The target is the arginyl tRNA synthetase N-terminal domain-containing protein from Rhizobium.

Target sequence: MSVKSAALAALASAYKLNGLEAAPSVVRSTKPEFGDLQCNDMMPLAKAAGKTARELAASVATAAHHDVFEDVSVAGPGFLNFRLSNETIAQRRQLCWEIPR

Starting nanobody, numbered sequentially along the chain: QVQLAESGGGLVQPGGSLRLSCSASGGIFRDYVMGWYRQAPGKQRELVASIFIGGGPWTNYADSVKGRFTISRDNVEKRVYLEMNNLKPEDTAVYYCNAEGQEGEYWGQGTQVTVSS

Co-folded model of the target and the binder:
Amino acid sequence: MSVKSAALAALASAYKLNGLEAAPSVVRSTKPEFGDLQCNDMMPLAKAAGKTARELAASVATAAHHDVFEDVSVAGPGFLNFRLSNETIAQRRQLCWEIPR
Amino acid sequence: QVQLAESGGGLVQPGGSLRLSCSASGGIFRDYVMGWYRQAPGKQRELVASIFIGGGPWTNYADSVKGRFTISRDNVEKRVYLEMNNLKPEDTAVYYCNAEGQEGEYWGQGTQVTVSS
Repeated sequence: MSVKSAALAALASAYKLNGLEAAPSVVRSTKPEFGDLQCNDMMPLAKAAGKTARELAASVATAAHHDVFEDVSVAGPGFLNFRLSNETIAQRRQLCWEIPR
Repeated sequence: QVQLAESGGGLVQPGGSLRLSCSASGGIFRDYVMGWYRQAPGKQRELVASIFIGGGPWTNYADSVKGRFTISRDNVEKRVYLEMNNLKPEDTAVYYCNAEGQEGEYWGQGTQVTVSS
């Protein structure tokens, strides 16, 4: 399972728990110090959820779980950041052919 | 470093219109929630409008300006606009362009809007 697929699965589960019917999206983090992947969906989804984007992001972050990630955190106005666990980083180094050459 | 520069402020009569512009440089423009804030003398700075394109188009407005102000952005020219119609004396303030990313916020120097007879 790719890291992107893991993030999308975690977000899909968290969206369902939060009553969100949108398809989740993620991109590679533009600032590595905040994480490995980021989700920018909270700003457009917040109004329909009846929350601020930061409030929705906090709720989604607490529900978005996957063993691949050490944490899912909120930054700025409601960006979600996914940080790979150290175990995942170590496993991928040992199995280098999982990353295309 | 994101750098922001506002323009388009001025003196206008009640009921008039102005269009503010903010040019942005540095950083990746699409990664920021762009916004307009205003501060009248002796008052706290308040959000007027914000716009973001990540995860789908999104805009937000303060209740006091809904229906009168429109925020928009030009991603090619890296500009944000505030079209202000039916201006009222209470809209008198310094208007600031703002960019908020994961690392924090950036502010322009502000442009004065004065609505007076």

All structures and changes in binding described here are computed predictions, and none is confirmed by measurement.

With R30S, G56R and E100D, the binder is expected to bind more tightly than the starting design. In CDR2, G56 has no steady contact, whereas R56 forms a salt bridge with target D41 and hydrogen bonds to target A23 and N40. Position 30 stays off the target, and D100 meets target P77 as E100 did. Arginine's reach and charge are the likeliest explanation, although contacts elsewhere also shift. This variant becomes the parent sequence.

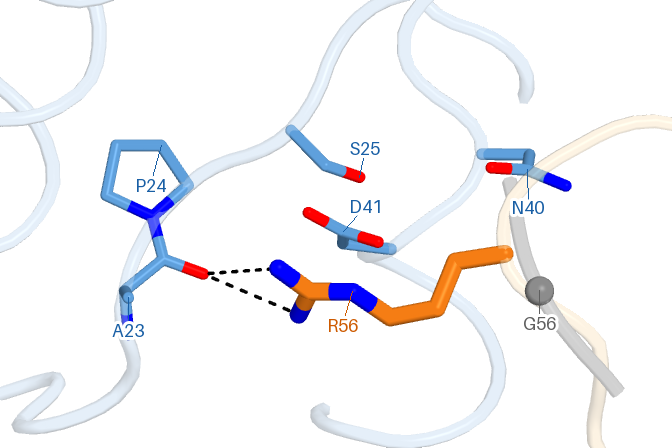
G56R near target A23, N40 and D41, with the old binder laid onto the new pose, the old side chain gray, the new one orange and target residues blue. Dashes in these pictures mark polar contacts in a single prediction; the discussion ignores those that don't recur across predictions.

As a variant of the parent sequence, V33T/R56N/D100T is predicted to be a far weaker binder. No reliable pose emerges. Asparagine cannot reproduce the salt bridge to target D41, and both threonines put hydroxyls near the nonpolar target P77. Any of these could contribute, and none is kept.

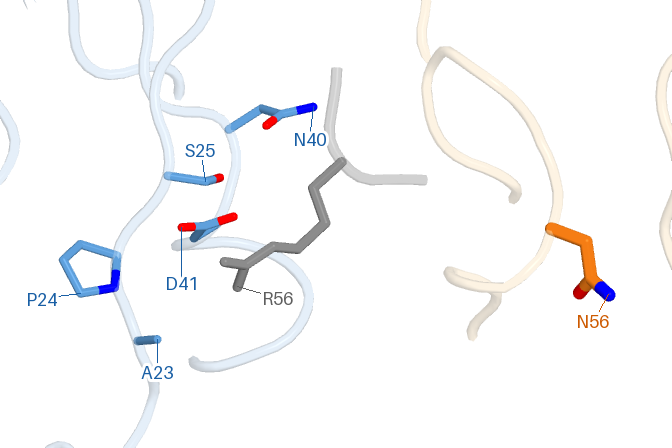
R56N near target A23, N40 and D41, with the variant laid onto the earlier design's pose.

The predicted effect of I28T, V33L, G55V and D100W on binding is an improvement. In CDR1, V33 only grazes target M43 and P77, while the longer L33 rests against both. In CDR3, W100 extends the contact from target P77 to G76 and R54. V55 gains contact with target S25, and T28 gives up the one I28 had with target K31. Fuller nonpolar coverage plausibly explains the gain, and all four swaps enter the parent sequence.

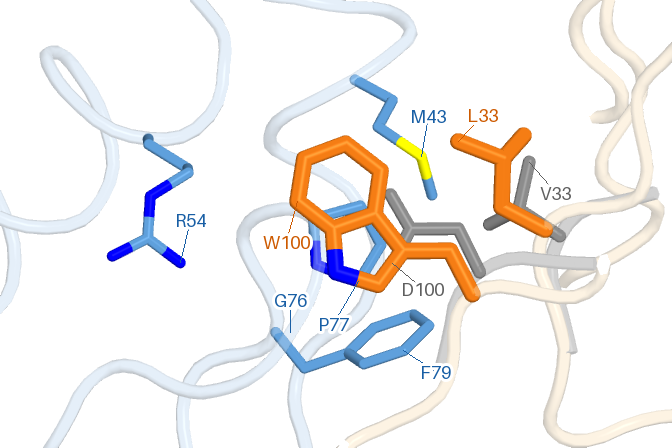
D100W and V33L beside target M43, R54, G76 and P77.

The variant carrying Y32N, L33I, F52L and E103S shows sharply diminished binding in the prediction. Its placement is uncertain. In the parent sequence, F52 lies against target N40, M43 and F79, with L33 also on M43. A smaller leucine and a differently branched isoleucine may fit this patch poorly, though the other swaps could matter too.

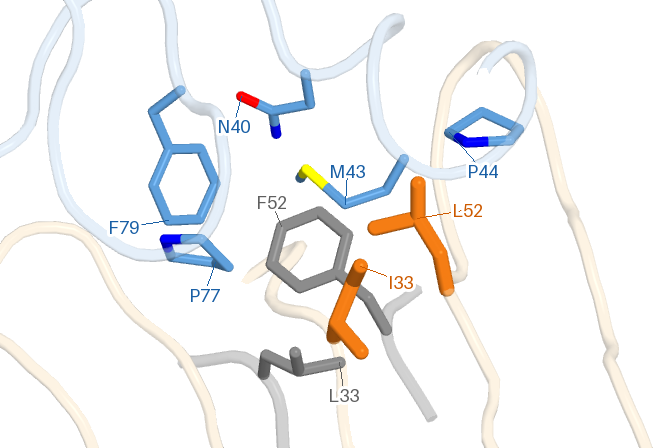
F52L and L33I near target N40, M43, P77 and F79.

Following D31Y, L33M and E103Y, the binder is predicted to bind much more weakly. It finds no dependable pose. The swaps replace D31, which hydrogen bonds to target T30, and E103, which touches target F34, with bulky rings, and make position 33 more flexible. Their effects cannot be separated.

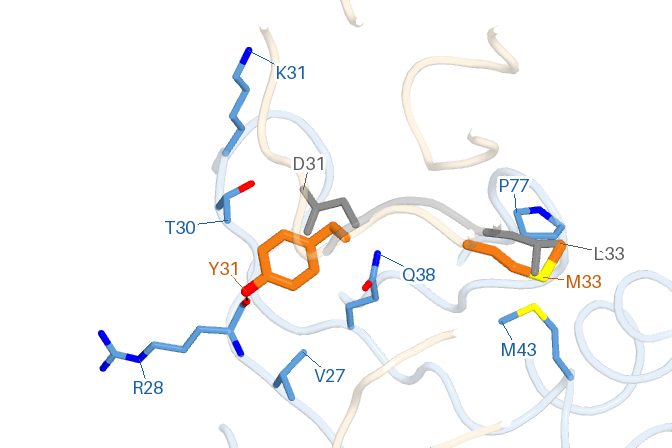
D31Y and L33M near target T30, K31, M43 and P77.

Introducing R56N and W100D greatly lowers the binder's predicted affinity. N56 hydrogen bonds to target S25 but loses arginine's contacts with target A23, D41 and P44. D100 keeps target P77 and forms a salt bridge with target R54, but no longer covers G76. The new polar pairings apparently do not repay what the larger side chains supplied, so the parent sequence stands.

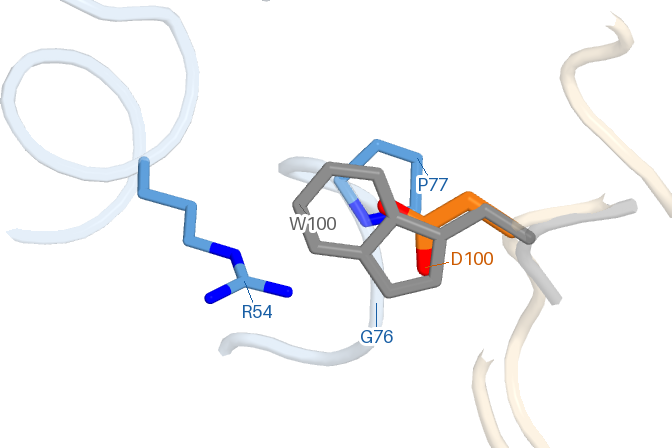
W100D beside target R54, G76 and P77.

With L33N, V55G, W100E and Q102E, the binder is expected to bind far less tightly. The model cannot place it reliably. Three swaps remove nonpolar bulk from the interface. The fourth alters Q102, which lies against target F34, A75 and F79 and hydrogen bonds to target Q38 and N81. Glutamate has a similar shape but adds a charge and cannot donate a hydrogen bond.

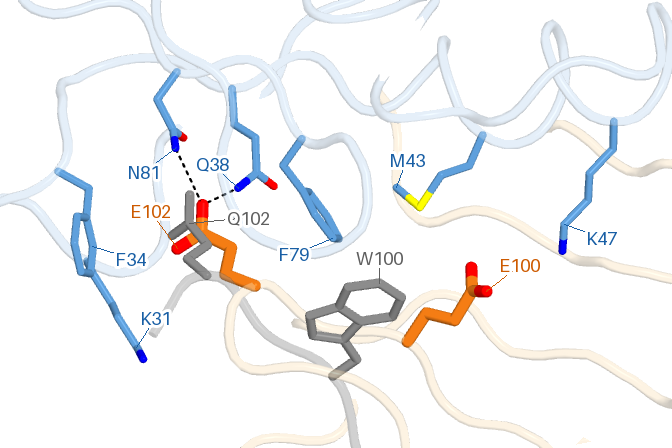
Q102E and W100E, shown with target F34, Q38, M43, F79 and N81.

As a variant of the parent sequence, Y32P/F52Y/R56H/Q102D is computed to be a much weaker binder. No clear binding mode results. H56 and D102 are probably too short to reach their predecessors' partners, proline constrains CDR1, and Y52 adds a hydroxyl near target M43 and F79. No single cause can be assigned.

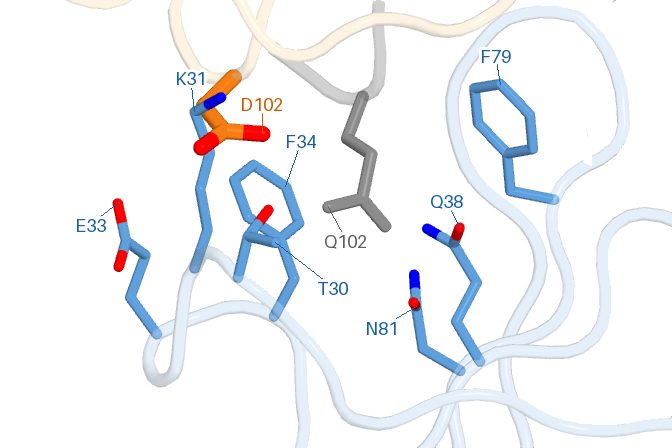
Q102D near target F34, Q38, F79 and N81, with the variant laid onto the earlier design's pose.

The predicted effect of Y32R and Q102L, judged against the parent sequence, is a large reduction in binding. The pose is unresolved. Leucine could suit the target's phenylalanines, but it cannot hydrogen bond to target Q38 and N81. Y32 only brushes target K31, and an arginine there may be repelled by that lysine.

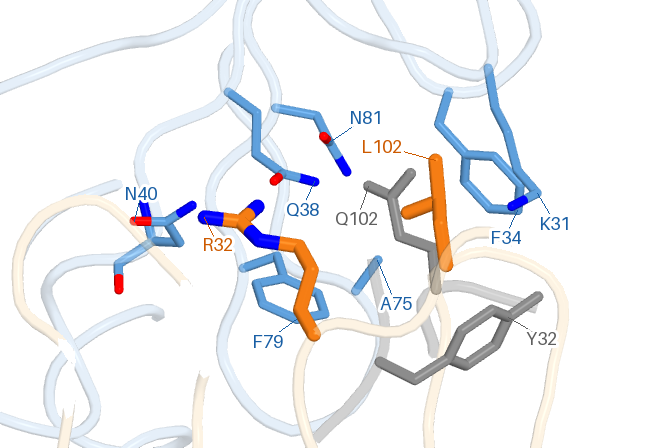
Q102L and Y32R near target K31, F34, Q38 and N81, with the variant laid onto the earlier design's pose.

The P57M/W58Y variant shows enhanced binding in the prediction. W58 contacts target M43 and P44 and hydrogen bonds to the M43 backbone. Y58 loses that bond but extends its contact to target K47. M57 just reaches target P44, where P57 had no steady contact. The binder's V55 and T59 also gain backbone hydrogen bonds, to target N40 and K47 respectively, suggesting that CDR2 seats better as a whole. Both swaps join the parent sequence.

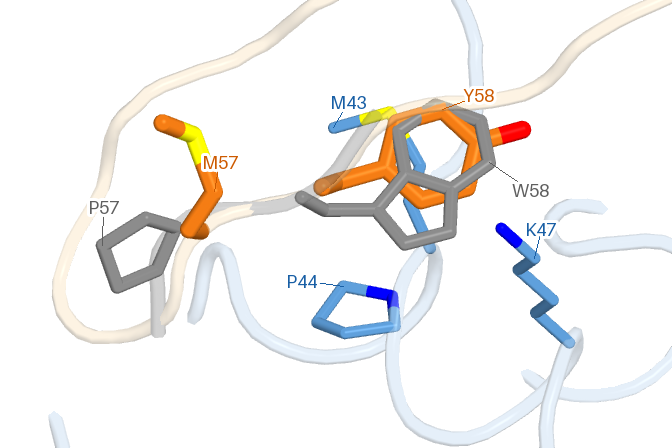
W58Y and P57M beside target M43, P44 and K47.

Following G54T, M57W and G101W, the binder is predicted to bind far more weakly. It has no trustworthy pose. The binder's G54 skims target N40, and its G101 skims target G76, P77 and F79. Such slight contacts need not mean spare room, since added side chains may clash or distort the loops.

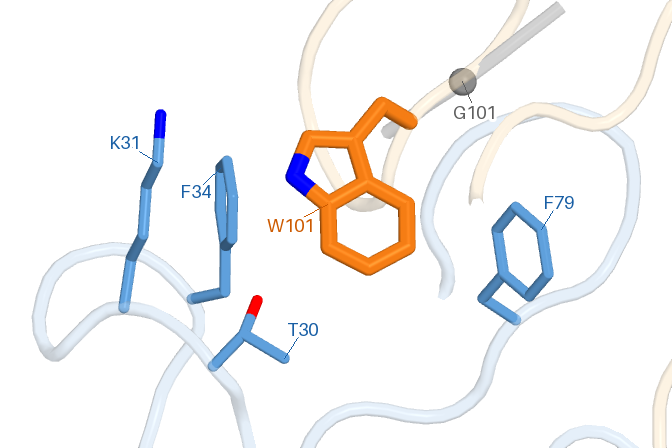
G101W near target T30, K31, F34 and F79.

Introducing D31S, L33I and Y58F substantially lowers predicted affinity. S31 loses aspartate's hydrogen bond to target T30 and its salt bridge with target K31. I33 keeps leucine's partners, while F58 keeps target M43 and P44 but loses K47. The backbone bonds of V55 and T59 disappear, as does the contact of W100 with target R54. Small polar groups may therefore help position the loops.

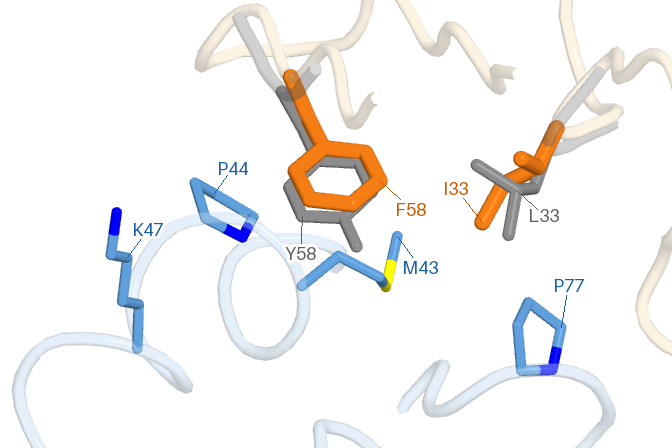
Y58F and L33I beside target M43, P44, K47 and P77.

With R56I and E103D, the binder is expected to bind less tightly. I56 still touches target D41 and P44 but forms neither the salt bridge nor the hydrogen bond to target A23. The shorter D103 loses target F34, and the backbone bond from V55 to target N40 also goes. Bulk alone seems an incomplete substitute for arginine, and the parent sequence is retained.

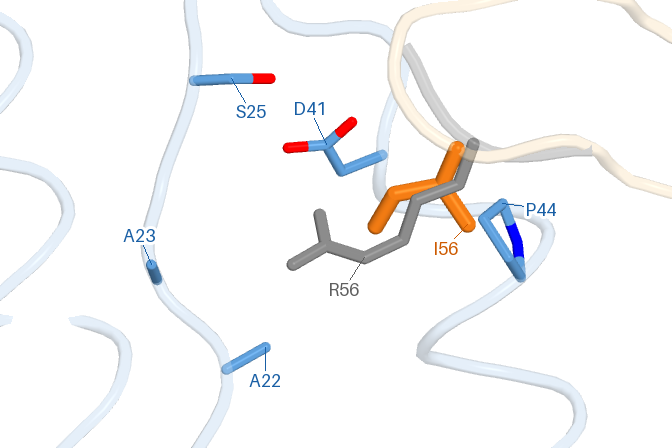
R56I beside target A23, D41 and P44.

As a variant of the parent sequence, Y32F/L33G/F52D/Y58Q is predicted to be a far weaker binder. The model settles on no convincing pose. L33, F52 and Y58 all contact target M43, so replacing them together probably dismantles the nonpolar center of the interface.

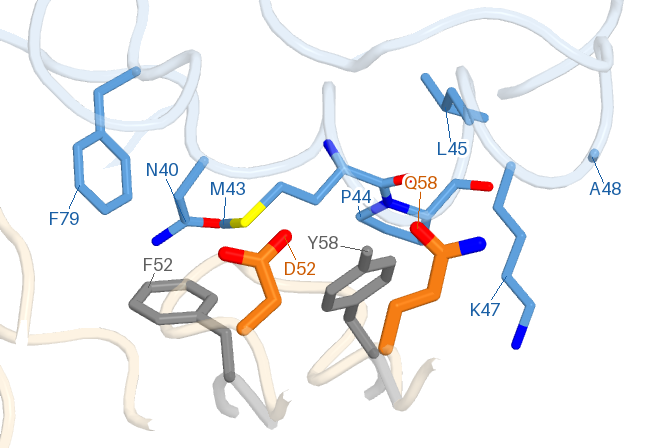
F52D and Y58Q near target M43, P44, K47 and F79, with the variant laid onto the earlier design's pose.

The computed effect of G54S and G101P on binding is a large reduction. Placement is again uncertain. Even modest side chains fare poorly when both glycines go, suggesting that at least one site needs glycine's small size or backbone freedom.

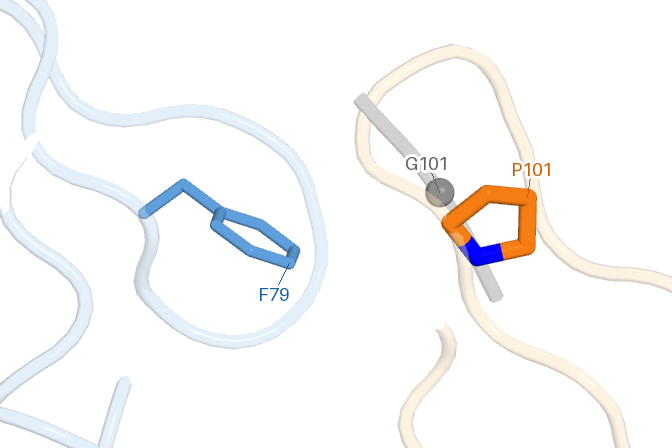
G101P near target F79.

The L33V/T59E/Q102E variant shows greatly diminished binding in the prediction. No reliable complex forms. Valine gave only light contact at position 33 earlier, and E102 again alters the partner of target Q38 and N81. T59 meets target K47 through its backbone, so the contacts say little about that swap.

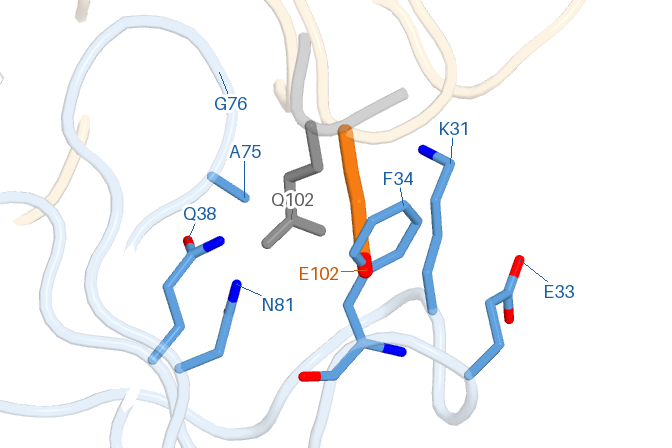
Q102E near target F34, Q38, A75 and N81, with the variant laid onto the earlier design's pose.

Following V55K, M57Y, W100M and E103M, the binder is predicted to bind much more weakly. K55 adds target V27 to its S25 contact but loses the backbone bond to target N40. M100 retains only target P77, while Y57 and M103 keep their predecessors' partners. Target K47 loses both Y58 and T59, and target Q38 loses its bond to Q102. Reduced coverage and a loosened CDR2 are plausible causes.

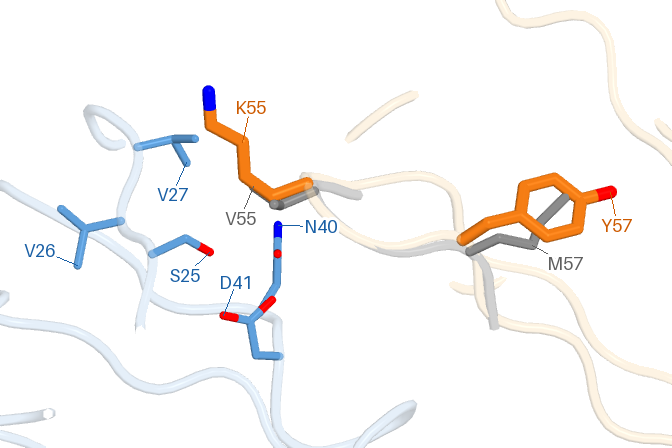
V55K and M57Y, shown with target S25, V27, N40 and D41.

The best design carries I28T, R30S, V33L, G55V, G56R, P57M, W58Y and E100W. It has a confidently modelled interface and is predicted to bind far better than the starting nanobody.

Final sequence: QVQLAESGGGLVQPGGSLRLSCSASGGTFSDYLMGWYRQAPGKQRELVASIFIGVRMYTNYADSVKGRFTISRDNVEKRVYLEMNNLKPEDTAVYYCNAWGQEGEYWGQGTQVTVSS

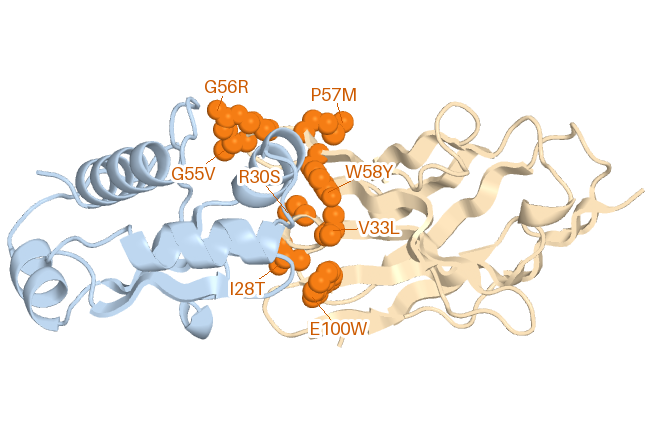
The final complex, with the target pale blue, the binder pale orange and side chains that differ from the start as orange spheres.

The predictions favor a binder that covers target M43, P44, P77 and F79 with nonpolar and aromatic side chains: leucine at 33, phenylalanine at 52, tyrosine at 58 and tryptophan at 100. Around these, they favor arginine at 56 for target D41 and A23, glutamine at 102 for target Q38 and N81, and aspartate at 31 for target T30 and K31. V55 and T59 add backbone hydrogen bonds to target N40 and K47, and E103 reaches target F34.

The predictions disfavor shrinking the nonpolar residues or making them polar, removing the charge at 56, replacing the amide at 102, and replacing both glycines at 54 and 101. Every variant combines swaps, so these preferences are inferred from groups of changes and are not established for any single position.